The starting design is a 72-residue minibinder directed at a GreA/GreB family elongation factor from Bradyrhizobium. All structures and outcomes here are computed, and none has been confirmed by experiment.

Target sequence: MISDTTAWSSAVRLGCEVKFVEIGTSHLRRGRLVLPDETRTANCISVLSPIGTALLGLGPGQSIRWTERGRERSLAVLEVRASGVSPQT

Starting binder sequence: SEIFEFKRKDYTLTLEDTGGGFVSFIFKKNGRIVSSRNFPKDTVEEQFKDMSPEMKKRLIENIFSIFEEELQ

Co-folded model of the target and the binder:
């Protein structure tokens, strides 16, 4: 039995780095989920933002669709790294 | 002033306008404050205002979970 505990236990949580794509744009994005008051450094995503709200709790291979300002948006999670672990690129 | 209150069992999550351009998420257990965080009012209100009802619920549940994890 091959266990991939990283993938199984790697739901997006505060402090995780996430690789994802916004469906419709096909733009690959990467970011770390943070609280709004923790940092304004590059590649941080506030858990209070629409993207951050959508991402939190998703695992690799999962997607979510939501409405923002009357427009549908959708993203798919590709990779999740636990806090303090850099994603491979 | 209070913007939102969400209760579950012996926990309460409140969002309050604390002035100065900030709002506070206040987490209580059995009526006692056990955690709180201040955030820029414009950031919180703008995101909360534009969300669908299902996303608002998701946001509230996300914040609740974050506070619960901090208590562990």
């Amino acid at each position: 039995m091959i266990s991939d505990t990283t993938a199984w236990s790697s739901a997006v949580r505060l402090g995780c780095e996430v690789k994802f794509v916004e469906i419709g744009t096909s733009h690959l994005r990467r970011g770390r989920l943070v609280l709004p008051d923790e940092t304004r450094t590059a590649n941080c995503i506030s858990v209070l933002s629409p993207i951050g709200t959508a991402l939190l709790g998703l695992g690799p291979g999962q997607s979510i669709r939501w409405t923002e300002r009357g427009r549908e948006r959708s993203l798919a999670v590709l990779e999740v790294r636990a806090s303090g672990v850099s994603p491979q690129t | 002033s209070e913007i939102f209150e969400f209760k579950r069992k012996d926990y309460t999550l409140t969002l309050e306008d604390t002035g100065g351009g900030f709002v506070s998420f206040i987490f209580k257990k059995n009526g006692r404050i056990v955690s709180s965080r201040n955030f820029p009012k414009d950031t919180v209100e703008e995101q909360f205002k534009d969300m669908s009802p299902e996303m608002k619920k998701r946001l509230i549940e996300n914040i609740f979970s974050i506070f619960e994890e901090e208590l562990q």

The binder meets the target with two strands, two helices and the loop between those helices. Its Phe25, Gln47, Leu59 and Ile63 gather around target Leu48, while its Arg37 and Phe39 cover target Leu35. Along the binder's second helix, Met55 rests on target Thr53, Ala54 and Trp66, and Arg58 and Asn62 hydrogen-bond to the target backbone. Salt bridges join binder Asp50 to target Arg69 and binder Glu69 to target Arg13.

## Candidate 1: M51S

Binder Met51, in the loop between the helices, packs on target Pro50. The M51S substitution is predicted to compromise affinity severely. No reliable binding pose emerges, probably because serine is too short and polar to cover the proline ring.

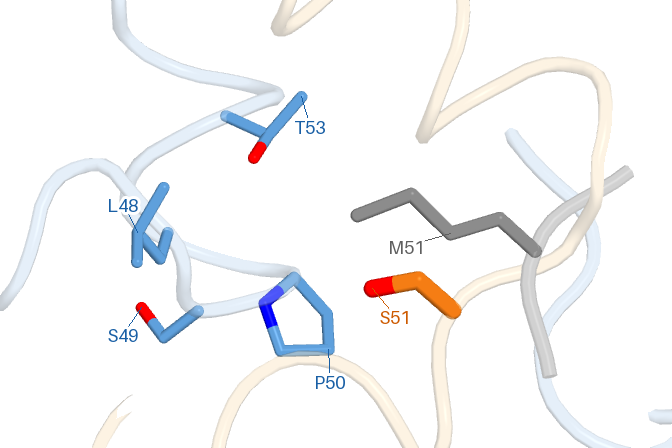
M51S near target Leu48, Ser49, Pro50 and Thr53, with the old side chain in gray, the new one in orange and target residues in blue. Here and below, any dashes link polar atoms that lie close in one sampled model; the text counts only contacts that most of the models share.

## Candidate 2: I66V

Ile66, on the binder's second helix, only grazes target Leu14, Val47 and Leu56. When introduced into this binder, I66V greatly impairs predicted binding. The complex becomes uncertain. Such light contacts hardly explain so large a loss from one methyl group, though isoleucine may also support the binder's own fold.

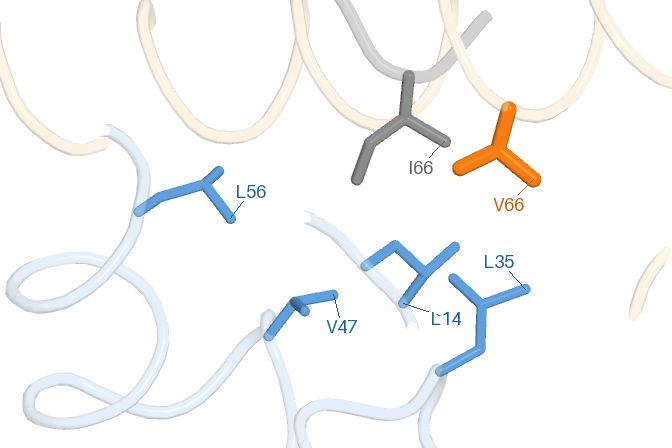
I66V beside target Leu14, Leu35, Val47 and Leu56.

## Candidate 3: F39R and S52I

Binder Phe39, on the fourth strand, lies against target Leu35 and Pro36, and binder Ser52, in the loop, brushes target Thr67. With F39R and S52I, the best design so far is expected to remain much the better binder. The candidate has no dependable placement. A charged arginine seems ill suited to a nonpolar patch, but either substitution could be responsible.

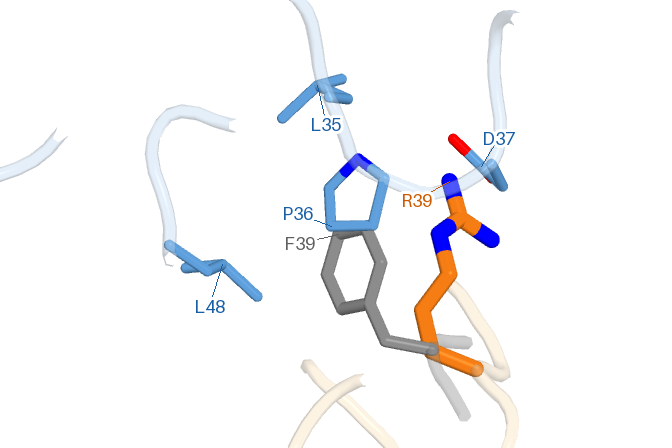
F39R laid onto the earlier design's pose, with target Leu35, Pro36, Asp37 and Leu48.

## Candidate 4: F39Y

F39Y adds a hydroxyl to the binder ring that covers target Leu35 and Pro36. This candidate is modelled to bind far more loosely, and its position on the target is unresolved. Since the ring is kept, the likely trouble is the hydroxyl, which may lack room or a hydrogen-bond partner.

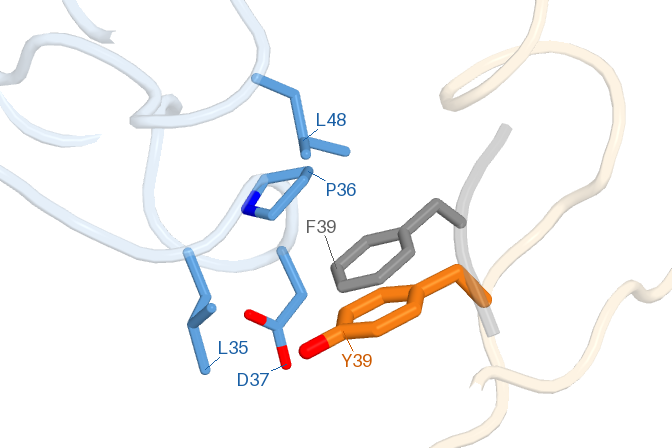
F39Y among target Leu35, Pro36, Asp37 and Leu48.

## Candidate 5: M51F

M51F puts an aromatic ring in place of the binder methionine that touches target Pro50. The substitution leaves predicted affinity about the same and is not carried forward. Phe51 keeps the Pro50 contact and also reaches target Ser49 and Thr53. Taken with the serine result, this suggests that the position needs nonpolar bulk, but that wider coverage adds little.

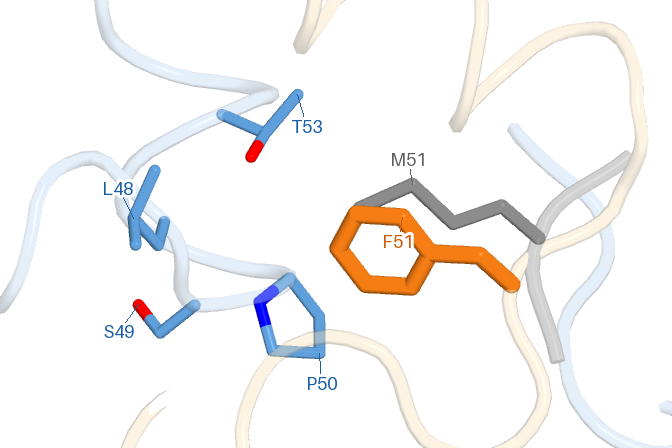
M51F alongside target Leu48, Ser49, Pro50 and Thr53.

## Candidate 6: E46W and R58F

Glu46, on the binder's first helix, has no lasting contact with the target. Binder Arg58 hydrogen-bonds to the backbone of target Thr53, Ala54 and Leu56 and packs on Thr53 and Ile64. Introduced together, E46W and R58F sharply impair computed binding. No convincing complex forms in the prediction. Phenylalanine cannot supply arginine's hydrogen bonds, a plausible cause, although the tryptophan may contribute.

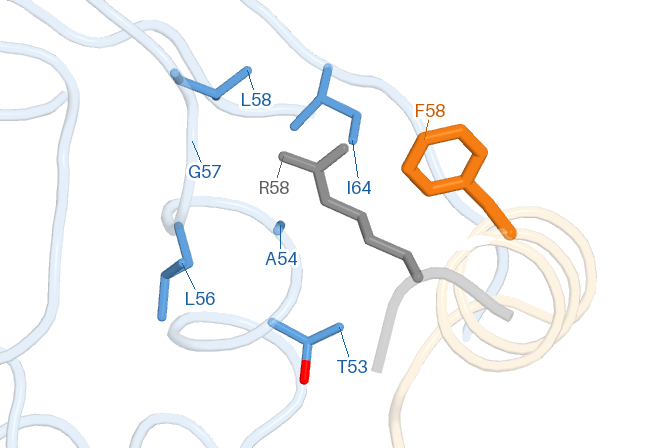
R58F placed on the earlier design's pose, near target Thr53, Ala54, Leu56 and Ile64.

## Candidate 7: N62F and E69G

Binder Asn62 hydrogen-bonds to the backbone of target Thr53 and leans on target Leu56, while binder Glu69 pairs with target Arg13. If N62F and E69G go ahead, the candidate is predicted to fall far behind the best design so far. Its pose is uncertain. Two polar interactions are removed at once, and glycine may loosen the helix, so the loss cannot be assigned to either substitution.

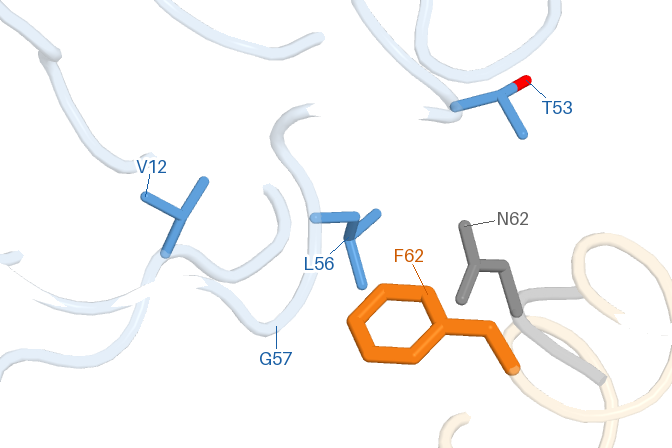
N62F overlaid on the earlier design's pose, with target Val12, Thr53, Leu56 and Gly57.

## Candidate 8: Q47M and L59E

Gln47, on the binder's first helix, packs on target Leu48 and Ser49 and hydrogen-bonds to the Ser49 backbone. Binder Leu59, on the second helix, also touches target Leu48. With Q47M and L59E, expected binding is much looser and no pose can be trusted. Methionine gives up the hydrogen bond and glutamate brings a charge next to a leucine, so either or both may be at fault.

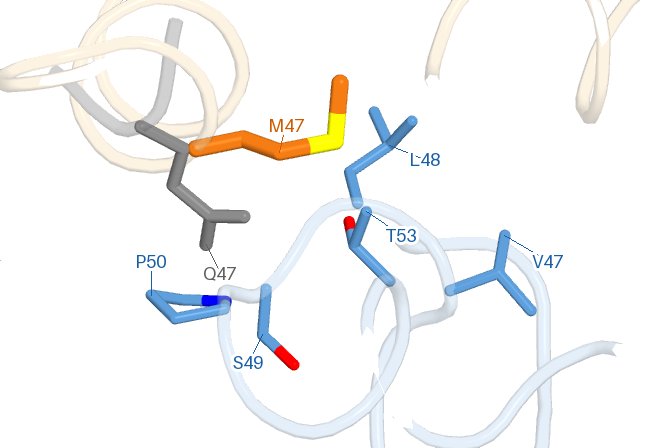
Q47M set onto the earlier design's pose, beside target Val47, Leu48, Ser49, Pro50 and Thr53.

## Candidate 9: R58Q

R58Q changes only the binder arginine that bonds to the backbone of target Thr53, Ala54 and Leu56. The substitution heavily compromises predicted affinity, leaving the binder without a clear seat. Glutamine can donate hydrogen bonds, but it is shorter and neutral, and probably cannot span the backbone carbonyls as arginine's guanidinium group does.

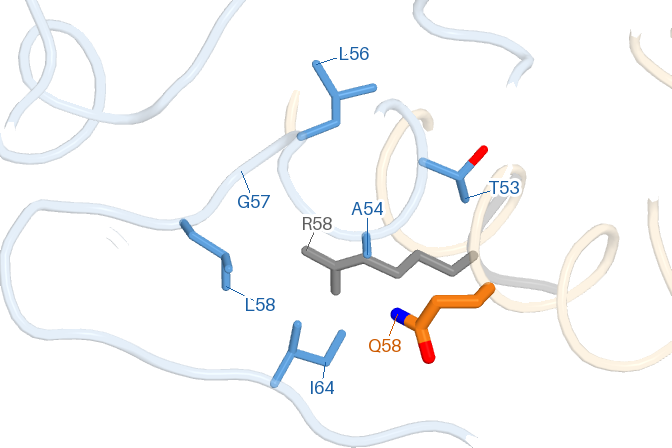
R58Q facing target Thr53, Ala54, Leu56, Gly57, Leu58 and Ile64.

## Candidate 10: Q47F

Q47F replaces the binder glutamine that sits against target Leu48 and bonds to the backbone of target Ser49. When introduced alone, it greatly impairs modelled binding. The arrangement of the two proteins becomes doubtful. The ring may be too bulky here, and, like methionine, it offers no hydrogen bond in place of the amide's.

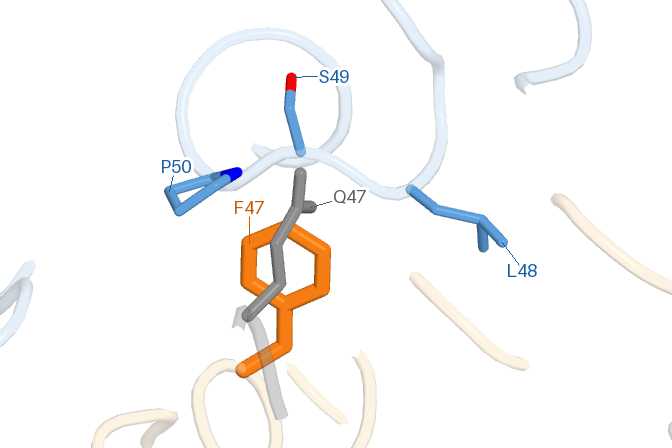
Q47F next to target Leu48, Ser49 and Pro50.

## Candidate 11: F39L

F39L trades the binder's ring over target Leu35 and Pro36 for a smaller, branched side chain. The best design so far is predicted to stay the better binder, though by less than with tyrosine. This candidate also lacks a well-defined pose. Leucine keeps the nonpolar character, so the patch appears to favor phenylalanine's size and flat shape as well.

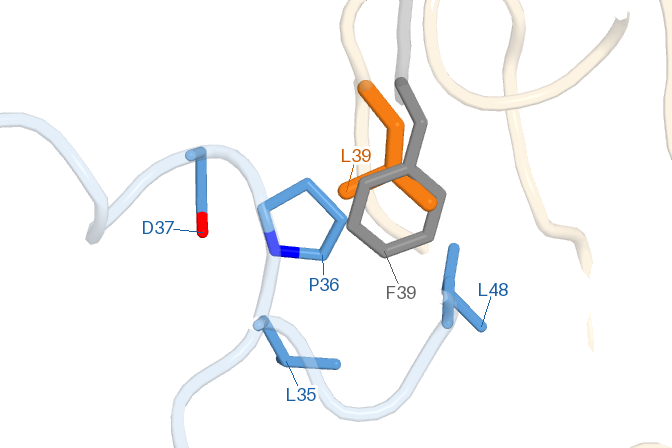
F39L near target Leu35, Pro36, Asp37 and Leu48.

## Candidate 12: L59A

L59A shortens the binder leucine that packs on target Leu48. The candidate is predicted to bind more tightly and becomes the best design so far. Ala59 touches target Thr53 instead, binder Phe48 now meets target Leu48, and binder Ile66 settles on target Leu14 and Val47. A small side chain may let the second helix seat more closely, without the charge that glutamate brought.

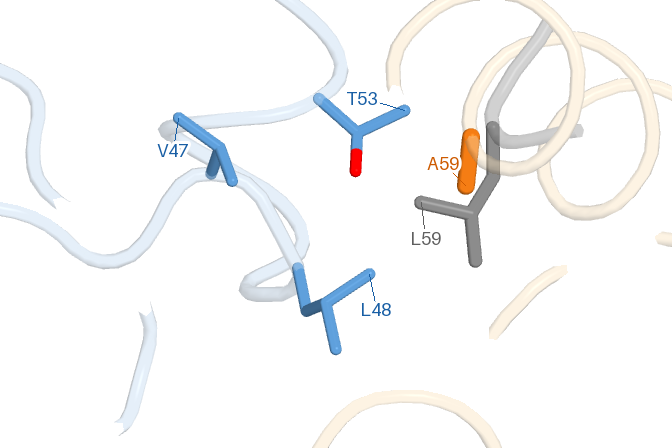
L59A with target Val47, Leu48 and Thr53.

## Candidate 13: R37K and S65D

In the design carrying L59A, binder Arg37 lies on target Leu35 from the fourth strand, and binder Ser65, on the second helix, makes no consistent target contact. Together, R37K and S65D boost predicted affinity, and both are carried forward. Neither new residue touches the target steadily, and binder Gln47 loses its hydrogen bond to the backbone of target Ser49. The contacts do not explain the gain, and neither substitution can be credited alone.

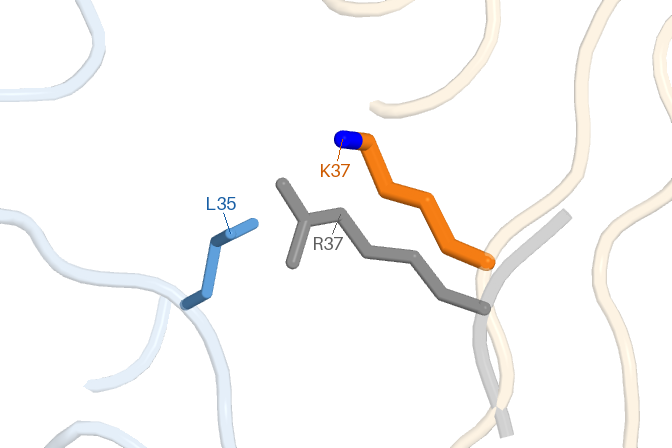
R37K beside target Leu35.

## Candidate 14: F39A and R58L

At this stage binder Phe39 covers target Leu35, Pro36 and Asp37. Binder Arg58 still bonds to the backbone of target Thr53, Ala54 and Leu56. When introduced into this binder, F39A and R58L severely impair expected binding. No credible pose remains. Losing both the ring and the hydrogen bonds fits the earlier results at these positions, though the two effects cannot be separated.

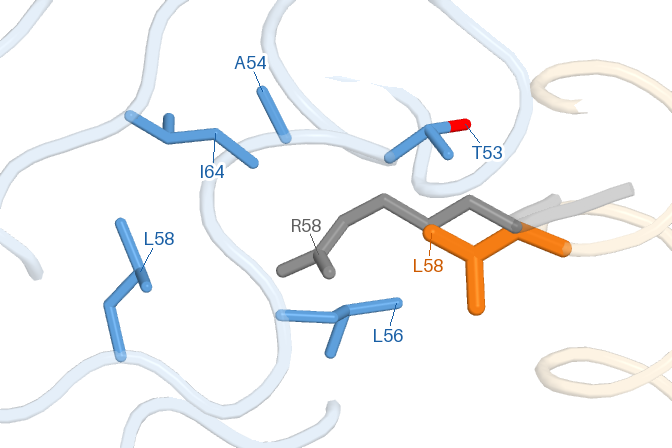
R58L near target Thr53, Ala54, Leu56, Leu58 and Ile64.

## Candidate 15: F48G

Binder Phe48, on the first helix, packs on target Leu48. With F48G, the best design so far is outperformed in the prediction, and this candidate takes its place. Gly48 only skims target Leu48. Binder Gln47 leaves that leucine and gains a hydrogen bond to the backbone of target Pro36, while binder Met51 loses a contact with target Ser49. Removing the ring may let the first helix shift into a better fit, despite glycine's usual cost to helix stability.

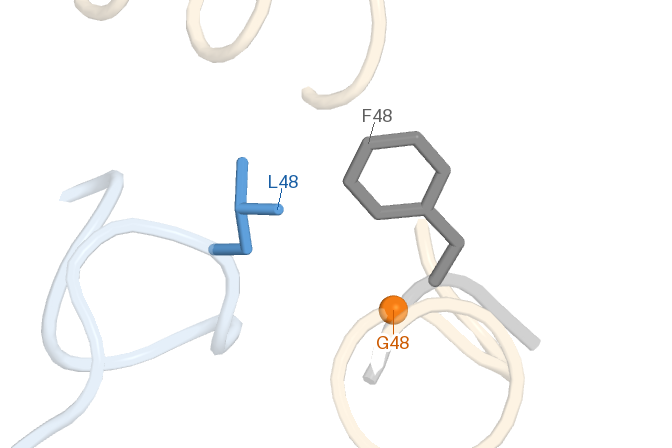
F48G opposite target Leu48.

## Candidate 16: Q47D

Binder Gln47 now packs on target Pro36 and Ser46 and hydrogen-bonds to both, through the backbone in the case of Pro36. With Q47D, the binder is computed to hold the target more loosely, so glutamine stays. Asp47 keeps a hydrogen bond to target Ser46 and packs on target Leu48 and Ser49, but the Pro36 bond is gone, and binder Ile66 loses touch with target Val47. Aspartate is shorter and cannot donate to a backbone carbonyl, which suggests that glutamine's reach and donor group both matter.

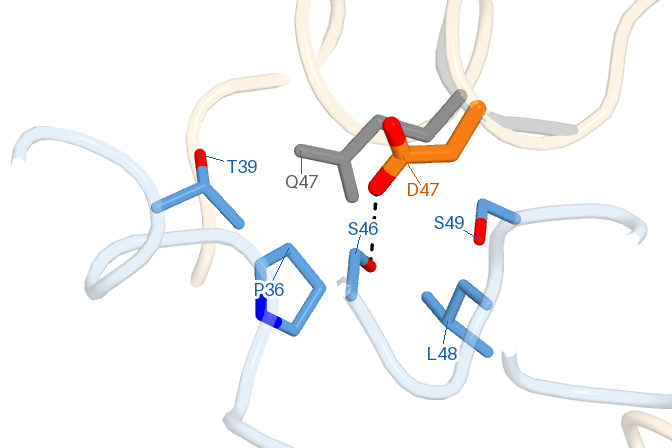
Q47D amid target Pro36, Thr39, Ser46, Leu48 and Ser49.

## The final design

The best design overall is candidate 15, which carries R37K, F48G, L59A and S65D. It is predicted to bind far better than the starting design, with a confidently modelled interface.

Final binder sequence: SEIFEFKRKDYTLTLEDTGGGFVSFIFKKNGRIVSSKNFPKDTVEEQGKDMSPEMKKRAIENIFDIFEEELQ

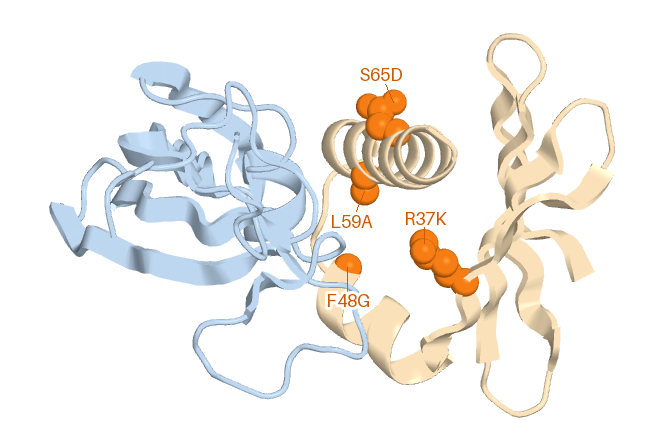
The whole final complex, with the target in pale blue, the binder in pale orange and the side chains that differ from the start as orange spheres.

## What this target wants from a binder

The predictions favor long hydrogen-bond donors facing the target's backbone: binder Arg58 at target Thr53, Ala54 and Leu56, and binder Gln47 at target Pro36 and Ser46. They also favor well-fitted nonpolar side chains, with phenylalanine at binder position 39 over target Leu35 and Pro36, isoleucine at 66 against target Leu14 and Val47, and methionine or phenylalanine at 51 near target Pro50 and Thr53.

Binder Phe25, Val44 and Ile63 cover target Leu48 in the final model, and there the predictions favor less bulk nearby, with alanine at binder position 59 and glycine at 48. Binder Met55, Asn62 and the salt bridges from Asp50 and Glu69 persist, but none is tested alone. Lys37, which rests on target Leu35 in the final model, and Asp65 are supported only as a pair.

The predictions argue against shortening binder Arg58 or Ile66, placing serine at 51, giving position 39 a hydroxyl or a smaller side chain, and exchanging the amide of Gln47 for a ring or a short acid.